Q: The target is periplasmic copper-binding protein NosD beta helix domain-containing protein: MNHLTKQLEGKGQKGTYDYPYKLRDWITIDKIDWFSLSMNPNAIHLIEKNIDKIDWSSLSENLNSIHLLEKNIDKINWFKLSKNPNAIHLIEKYLDKIDWNQLSKNPNAIHILEKNVDKIDWCYLTMNPNAIPLLEKNIDKIKWWLSFNPNAIHILEKNVDKIDWYYLSLNLNAIHILEKNIDKIKWHWLSLNPNAIHLLEKNLDKVNWCILSLNPNAIHLLEKNVDEINWFNLSSNPNAIPLIEQNLDKIIWNQLSLNPNIFELDYVFLRNRMDILREELMMKAWHPSRVMKWVEDGYDMEDF
The starting minibinder is: MSPAERRRRIRRDLKIVFFEAIEKNPGVKNTAAKGDDGEFTDDADEDKLTPEERKFNRQIDRLIDEDLDNE

Folding the sequences together gives this model.
């Protein structure tokens, strides 16, 4: 079972393997939005089987699509590919086609950006989690969008007067700063921060329930406050599948098509694969030449 | 820069960072376009949005304006 889960997490690039996953049984293929599905990282096996239906522009930002894009260079949207962290080898081959503003936020592009400093978008670089050393060498170019950067905490702690509290409320690693500055928290924006659930639970009168519906760690709060749920946002929430299953009439299908957890194990496929393997093992154990050798050696067929 | 232009820029920047924060959450994406002045607003891409996507964009715009008004 864990091997099959890991295949989804890491194997979508191969495209030649049958995956033991299918759409959940309450999802019909006719309701799937193929534009949205093309961006879904866990949909690569369904995309490969339906290549005539996908959107190549959307596919260019899909983390698991690189093997398809390599074979279809003329269909790449280079603006979207430039921010795709898994596309670095294609980006390096086609530097004349990339968008330098989008590349500036690509966490895997620092080695390219360091050699092309004149092409950097400093606003986007400020948000790039791997750009801290480069930003430190160019301190005069830092924007206080830096308050969003999860790896900038040591800089932010030394520059509290420059913090933008909207962006810090969204910062995954800033909870300790936010806890010390409760009066400065932007609670509506904190509602998206998955690491802020303990603060949000104590301050439900201040949350934005529309934004909280996107928060993957907020399902328990949303379950207790069903009338506050925004179903457009909840439909793409990866942890909301059990709640969505109880409310099929509320699904927003283009959002659900983005949800990485719309797939489930195909037990019919798994059973059939195990039956084939069992037959192959029986044929190897009972191959006529091996059985004849056992009989010649005095083995009784019933001993097997 | 006029106060109105400064406020539009703040709204645009907050939306950019907000949609970036959505993408940074594990497994969370959202189909609503970032619809104001950036690369998503230089054409008529609002016609390509569903009614629900347009509603969400307007809700975020109102939320930003409410938060800024209360400062």
């Amino acid at each position: 079972m864990n091997h099959l889960t890991k295949q989804l997490e890491g194997k979508g690039q191969k495209g030649t393997y049958d995956y033991p996953y299918k759409l959940r049984d309450w999802i019909t293929i006719d309701k799937i939005d193929w534009f949205s599905l093309s961006m879904n990282p866990n949909a690569i096996h369904l995309i490969e089987k339906n290549i005539d239906k996908i959107d190549w522009s959307s596919l260019s930002e899909n983390l698991n699509s690189i093997h398809l894009l390599e074979k279809n260079i003329d269909k790449i949207n280079w603006f979207k590919l430039s921010k795709n962290p898994n596309a670095i080898h294609l980006i390096e081959k086609y530097l004349d086609k990339i968008d330098w503003n989008q590349l500036s936020k690509n966490p895997n592009a620092i080695h390219i950006l360091e050699k092309n400093v004149d092409k950097i978008d400093w606003c986007y670089l400020t948000m790039n989690p791997n750009a801290i050393p480069l930003l430190e060498k160019n301190i005069d170019k830092i924007k206080w969008w830096l308050s969003f950067n999860p790896n900038a905490i040591h800089i932010l702690e030394k520059n509290v007067d420059k913090i933008d509290w909207y962006y810090l409320s969204l910062n995954l690693n800033a909870i300790h700063i936010l806890e010390k500055n409760i009066d400065k928290i932007k609670w509506h924006w904190l509602s998206l921060n998955p690491n802020a659930i303990h603060l949000l639970e104590k301050n439900l009168d201040k949350v934005n329930w529309c934004i909280l519906s996107l928060n993957p760690n907020a399902i328990h709060l949303l379950e207790k406050n069903v009338d506050e749920i925004n179903w457009f946002n909840l439909s793409s929430n990866p942890n909301a599948i059990p709640l969505i299953e109880q409310n099929l009439d509320k699904i927003i299908w283009n959002q659900l098509s983005l949800n990485p957890n719309i797939f489930e194990l195909d037990y019919v496929f798994l059973r059939n694969r195990m039956d084939i393997l069992r037959e192959e093992l029986m044929m190897k154990a009972w191959h006529p030449s091996r059985v004849m050798k056992w009989v010649e050696d005095g083995y009784d067929m019933e001993d097997f | 820069m006029s106060p109105a232009e400064r406020r539009r820029r703040i709204r645009r920047d907050l939306k950019i960072v907000f949609f970036e924060a959505i993408e940074k959450n594990p497994g969370v994406k959202n189909t609503a376009a970032k619809g104001d002045d950036g690369e998503f607003t230089d054409d008529a891409d609002e016609d390509k949005l569903t009614p629900e996507e347009r509603k969400f964009n307007r809700q975020i715009d109102r939320l930003i304006d409410e938060d800024l008004d209360n400062e």

A: All structures and binding outcomes here are computed, not measured in an assay.

Q: In the first round, is the binder with E39->M, I60->V and L63->G a predicted gain, loss or neutral change?

A: A large loss. In helix 2, I60 and L63 both rest on target I211, and L63 also on H188 and W189. Valine and glycine give up nearly all of this, while loop residue M39 still meets target F79. Lost hydrophobic packing is the likely cause, though no mutation is isolated. The starting design remains the template.

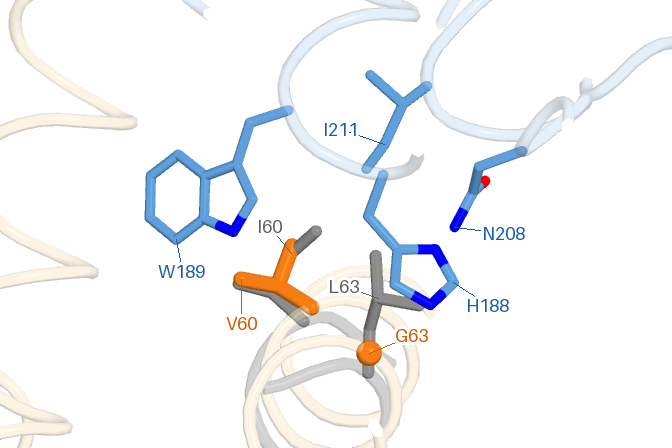
L63->G and I60->V near target H188, W189 and I211, with old side chains gray, new ones orange and target residues blue. Only one of the repeated predictions is pictured each time, with dashes for its possible hydrogen bonds; some don't hold up in repeat predictions, and the text doesn't count them.

Q: Is the N25->E variant predicted to bind more tightly than the template?

A: No, far less tightly, so it is dropped. In helix 1, N25 touches target P194. The glutamate variant has no reliable placement on the target, so its contacts cannot explain the loss.

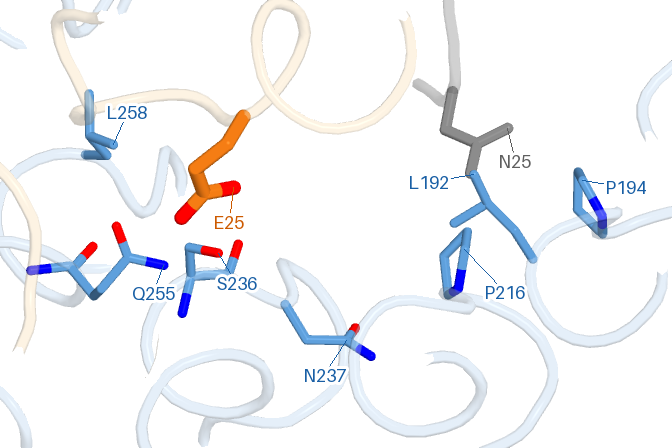
N25->E laid onto the template's pose, near target L192, P194 and P216.

Q: Do L14->A, K24->R and T50->P improve predicted recognition?

A: No, it is about the same, and the template stays. In helix 1, A14 loses target Y167 but still touches Y166, adding a backbone hydrogen bond. R24 keeps target F148 and bonds to the backbone of M127. Loop position 50 only grazes the target either way. Hydrogen bonds lost elsewhere may offset the additions.

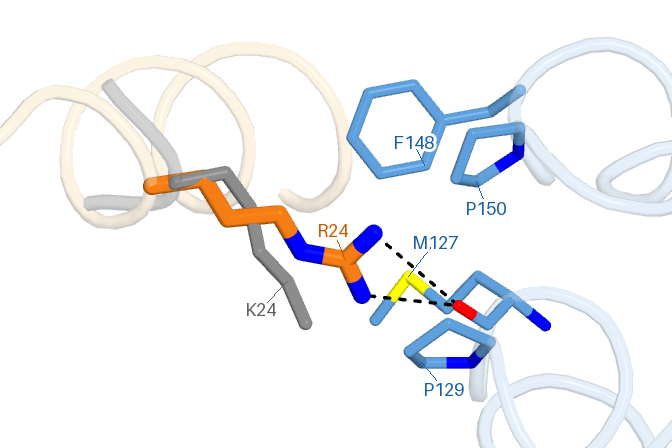
K24->R near target M127 and F148.

Q: Does E71->R strengthen the modelled hold?

A: No, it gets much weaker, and the mutation is discarded. The binder's terminal E71 forms a salt bridge with target K186 and a hydrogen bond with Y166. Arginine would put like charges together, a plausible cause, but the variant's pose is too uncertain to confirm it.

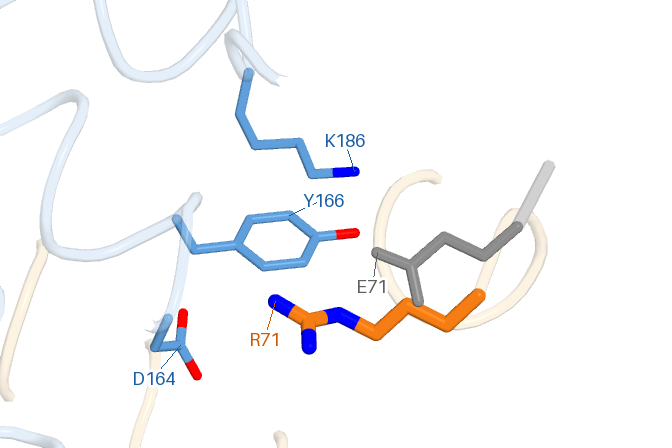
E71->R laid onto the template's pose, near target D164, Y166 and K186.

Q: How should L14->R be labelled: gain, loss or neutral?

A: A predicted gain, giving a new template. Like leucine, arginine's long stem lies against target Y166 and Y167, and its backbone now bonds to Y166. In helix 2, Q59 gains target C210 and I60 gains W189, while D67 loses Y166 and H188. A14 also makes that backbone bond, so the bond alone probably does not explain the gain.

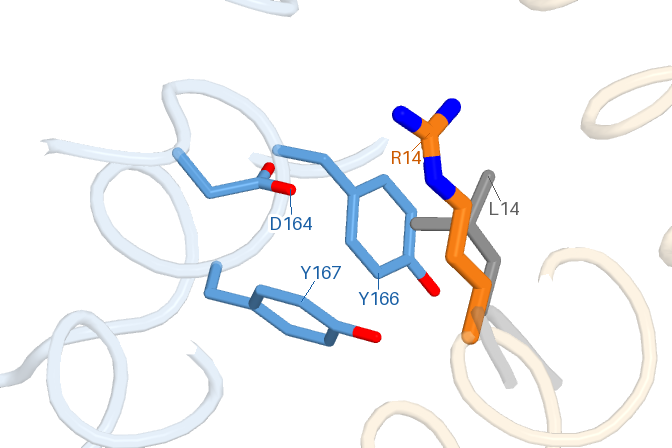
L14->R near target D164, Y166 and Y167.

Q: With I16->M, E20->Y and F56->W, is tighter binding expected?

A: No, about as tight, so the template stands. M16 adds target M127 to its contacts with Y124 and W145. Y20 touches target K105 but forfeits the salt bridge. In helix 2, W56 keeps target F232 and N233, trading C210 for I211 and L214. Extra packing may balance lost polar contacts.

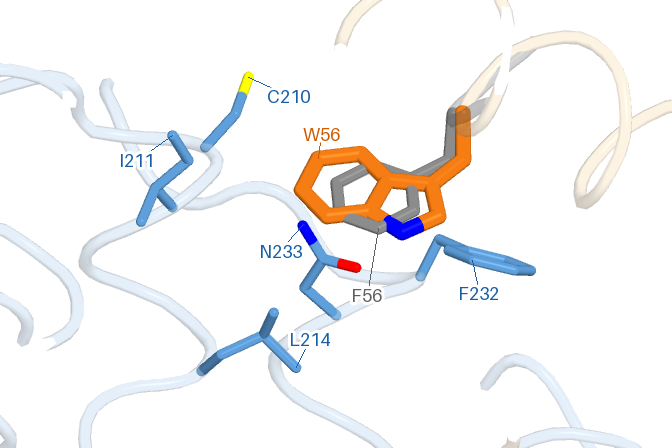
F56->W near target C210, I211, L214, F232 and N233.

Q: What do R14->Q, T50->L and L63->T do to predicted recognition?

A: It worsens, and none is kept. Q14 retains arginine's contacts, T63 still meets target H188 and W189, and L50 gains N254. These local contacts do not explain the decline, though the binder's N30 and T31 lose hydrogen bonds to target N233 and Q255.

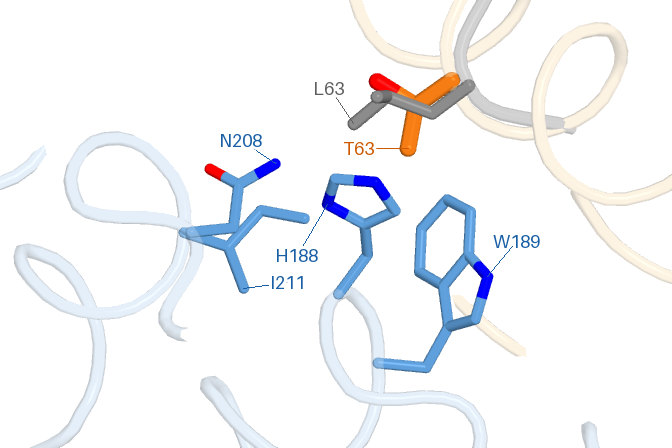
L63->T near target H188, W189 and I211.

Q: Do the loop mutations K29->Q and N30->K, with I64->A in helix 2, strengthen predicted binding?

A: No, it weakens, so the template is unchanged. Q29 loses a salt bridge to target E61 and a backbone bond to S236. K30 takes over the bridge, but gives up target N233 and approaches the like-charged K83. A64 hardly reaches target W189, which isoleucine covers. Any of these could contribute.

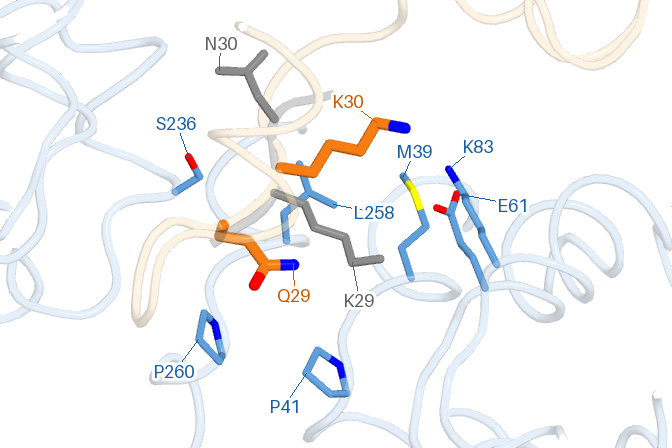
K29->Q and N30->K near target E61, K83, S236 and L258.

Q: On the template carrying R14, is N25->E a gain, loss or neutral?

A: Neutral in the prediction, and not kept. Both asparagine and glutamate touch target P216 here. The same mutation fares far worse on the starting design, so its effect seems to depend on the surrounding sequence.

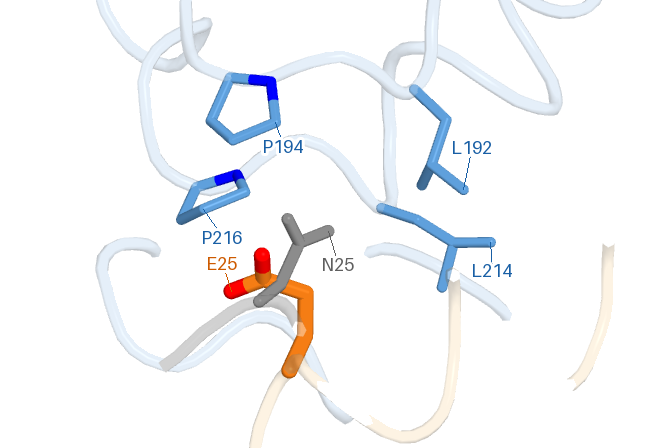
N25->E near target P194, L214 and P216.

Q: Should the variant with A32->K, K34->E and D67->Y bind more tightly?

A: No, less tightly by the prediction, and it is set aside. In helix 2, Y67 replaces a hydrogen bond to target W189 with packing on Y166, K186, H188 and W189, plus a bond to H188's backbone. But loop residues K32 and E34 make no lasting contact, whereas K34 touches target F35. The binder's positions 29 to 31 also lose polar contacts, so tyrosine itself may not be at fault.

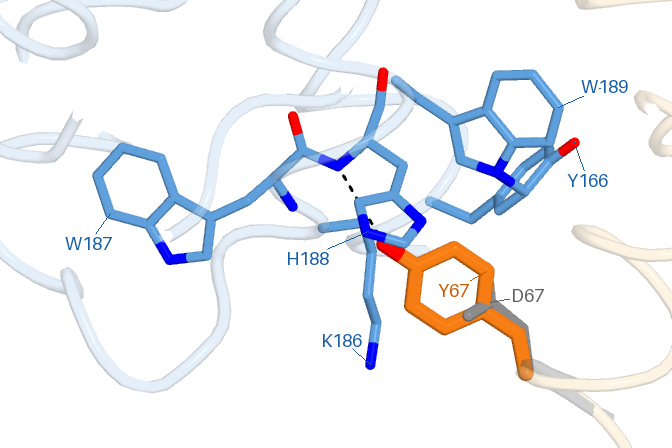
D67->Y near target Y166, K186, H188 and W189.

Q: Does E20->A improve modelled recognition?

A: No, it worsens, and E20 stays. Alanine touches target F148 and L170 but loses M127 and the K105 salt bridge. The pose shifts, bringing binder F40 onto target Y124, M127 and W145. Since the Y20 variant holds level without the bridge, side-chain reach may matter alongside charge.

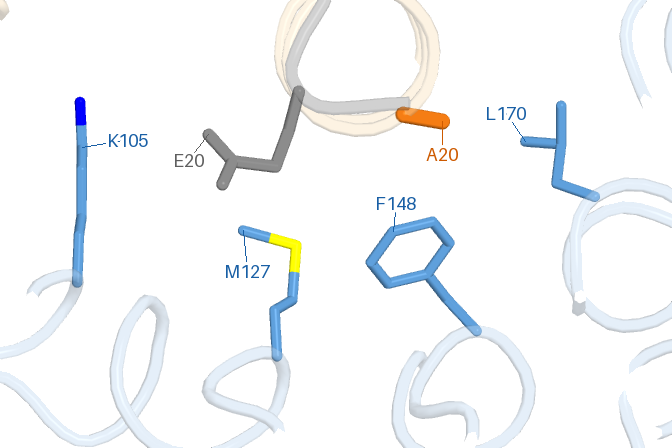
E20->A near target K105, M127, F148 and L170.

Q: Does N30->I strengthen the binder's grip?

A: No, predicted binding stays roughly level, and N30 remains. The loop exchanges a hydrogen bond to target N233 for hydrophobic contact with F232, apparently an even trade.

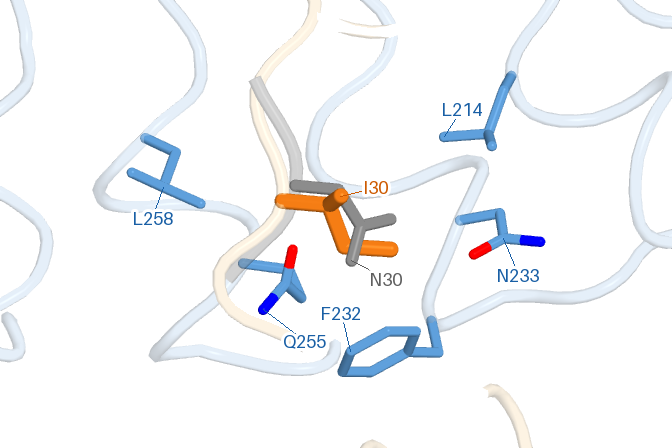
N30->I near target F232 and N233.

Q: Gain, loss or neutral for D13->E?

A: Predicted neutral, so it is not adopted. Both acids in helix 1 lie against target W145. The longer glutamate adds a hydrogen bond to it, but binder I16 loses its contact with that ring, perhaps cancelling the benefit.

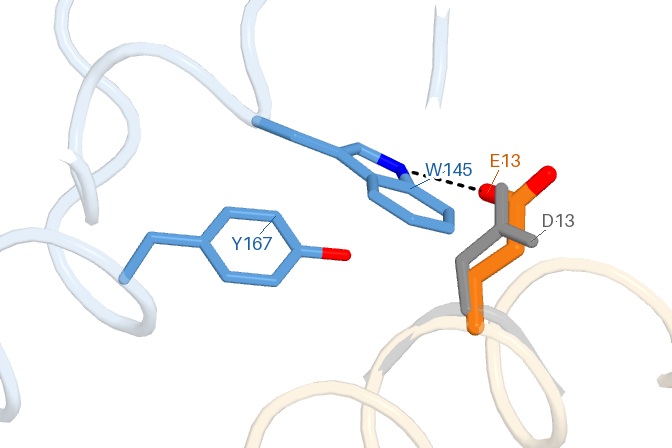
D13->E near target W145 and Y167.

Q: Does T31->Q give tighter computed binding?

A: No, about equal, and T31 stays. Threonine hydrogen-bonds to target Q255. Glutamine bonds to S36 instead and reaches F35 and M39, while keeping L258. This loop position seems to have alternative polar partners.

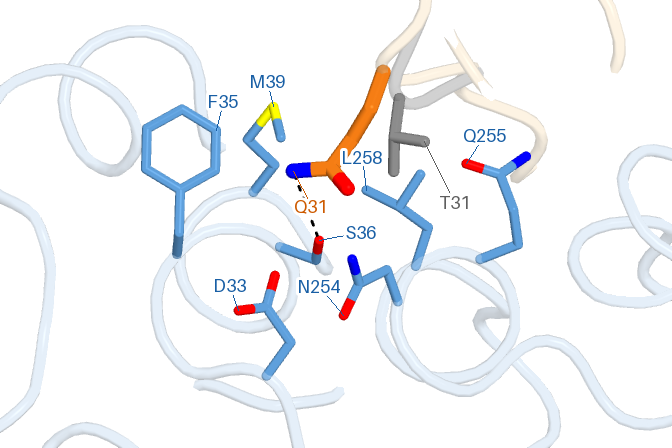
T31->Q near target F35, S36, M39, Q255 and L258.

Q: Is predicted recognition better with F18->Y?

A: No, it is worse, and F18 is retained. From helix 1, phenylalanine sits against target W189, L192 and I211. Tyrosine loses I211, and its hydroxyl gains no hydrogen bond, suggesting that this greasy patch suits a wholly nonpolar ring.

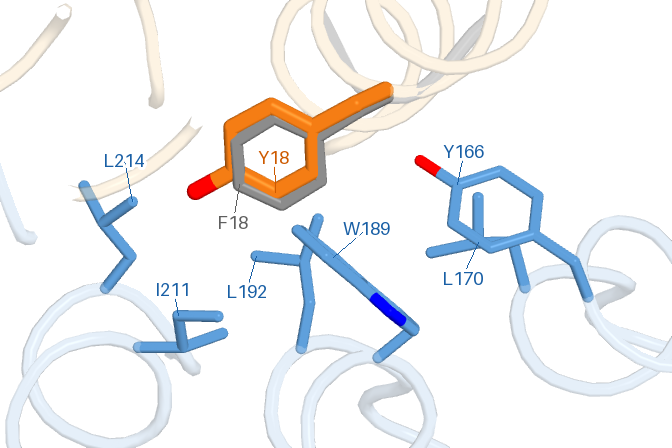
F18->Y near target W189, L192 and I211.

Q: Do I16->L, N25->E and P26->T strengthen the modelled hold?

A: Yes, they strengthen it, and this becomes the template. All sit in helix 1. L16 keeps target Y124 and W145. E25 moves from target P216 to L172 and P194, while T26 settles against P216, which proline only brushes. N25->E alone is neutral on this template, so its companions or the combination presumably account for the gain.

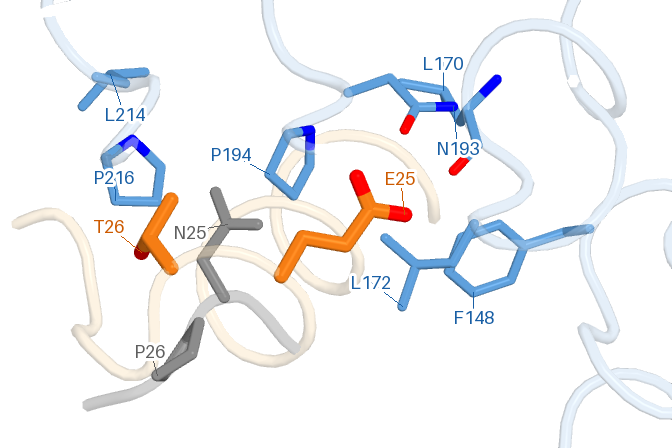
N25->E and P26->T near target L172, P194 and P216.

Q: Which design is best overall?

A: The one carrying L14->R, I16->L, N25->E and P26->T, predicted to bind far better than the start, with a confidently modelled interface.

Its sequence is: MSPAERRRRIRRDRKLVFFEAIEKETGVKNTAAKGDDGEFTDDADEDKLTPEERKFNRQIDRLIDEDLDNE

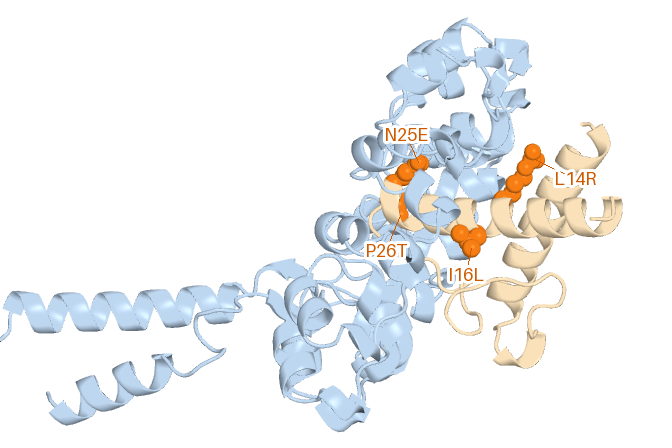
The final complex, with the target pale blue, the binder pale orange and side chains that differ from the start as orange spheres.

Q: What does this target want from a binder?

A: The predictions favor nonpolar side chains along both helices. In helix 1, binder L16, V17 and A21 cover target Y124, W145, F148 and L170, while F18 and I22 meet the patch around L192. In helix 2, aromatic F56 meets target F232, and I60, L63 and I64 gather around W189.

Around this core, they favor arginine at binder position 14, against target Y166, and the E25 and T26 pairing beside target P194 and P216. Binder E20, K29 and E71 supply salt bridges to target K105, E61 and K186. Positions 13, 30 and 31 tolerate the single mutations tried.

They disfavor a hydroxyl on F18, alanine at position 20 and charge reversal at 71. Shrinking the hydrophobic residues of helix 2 also looks costly, although that evidence comes only from combined mutations.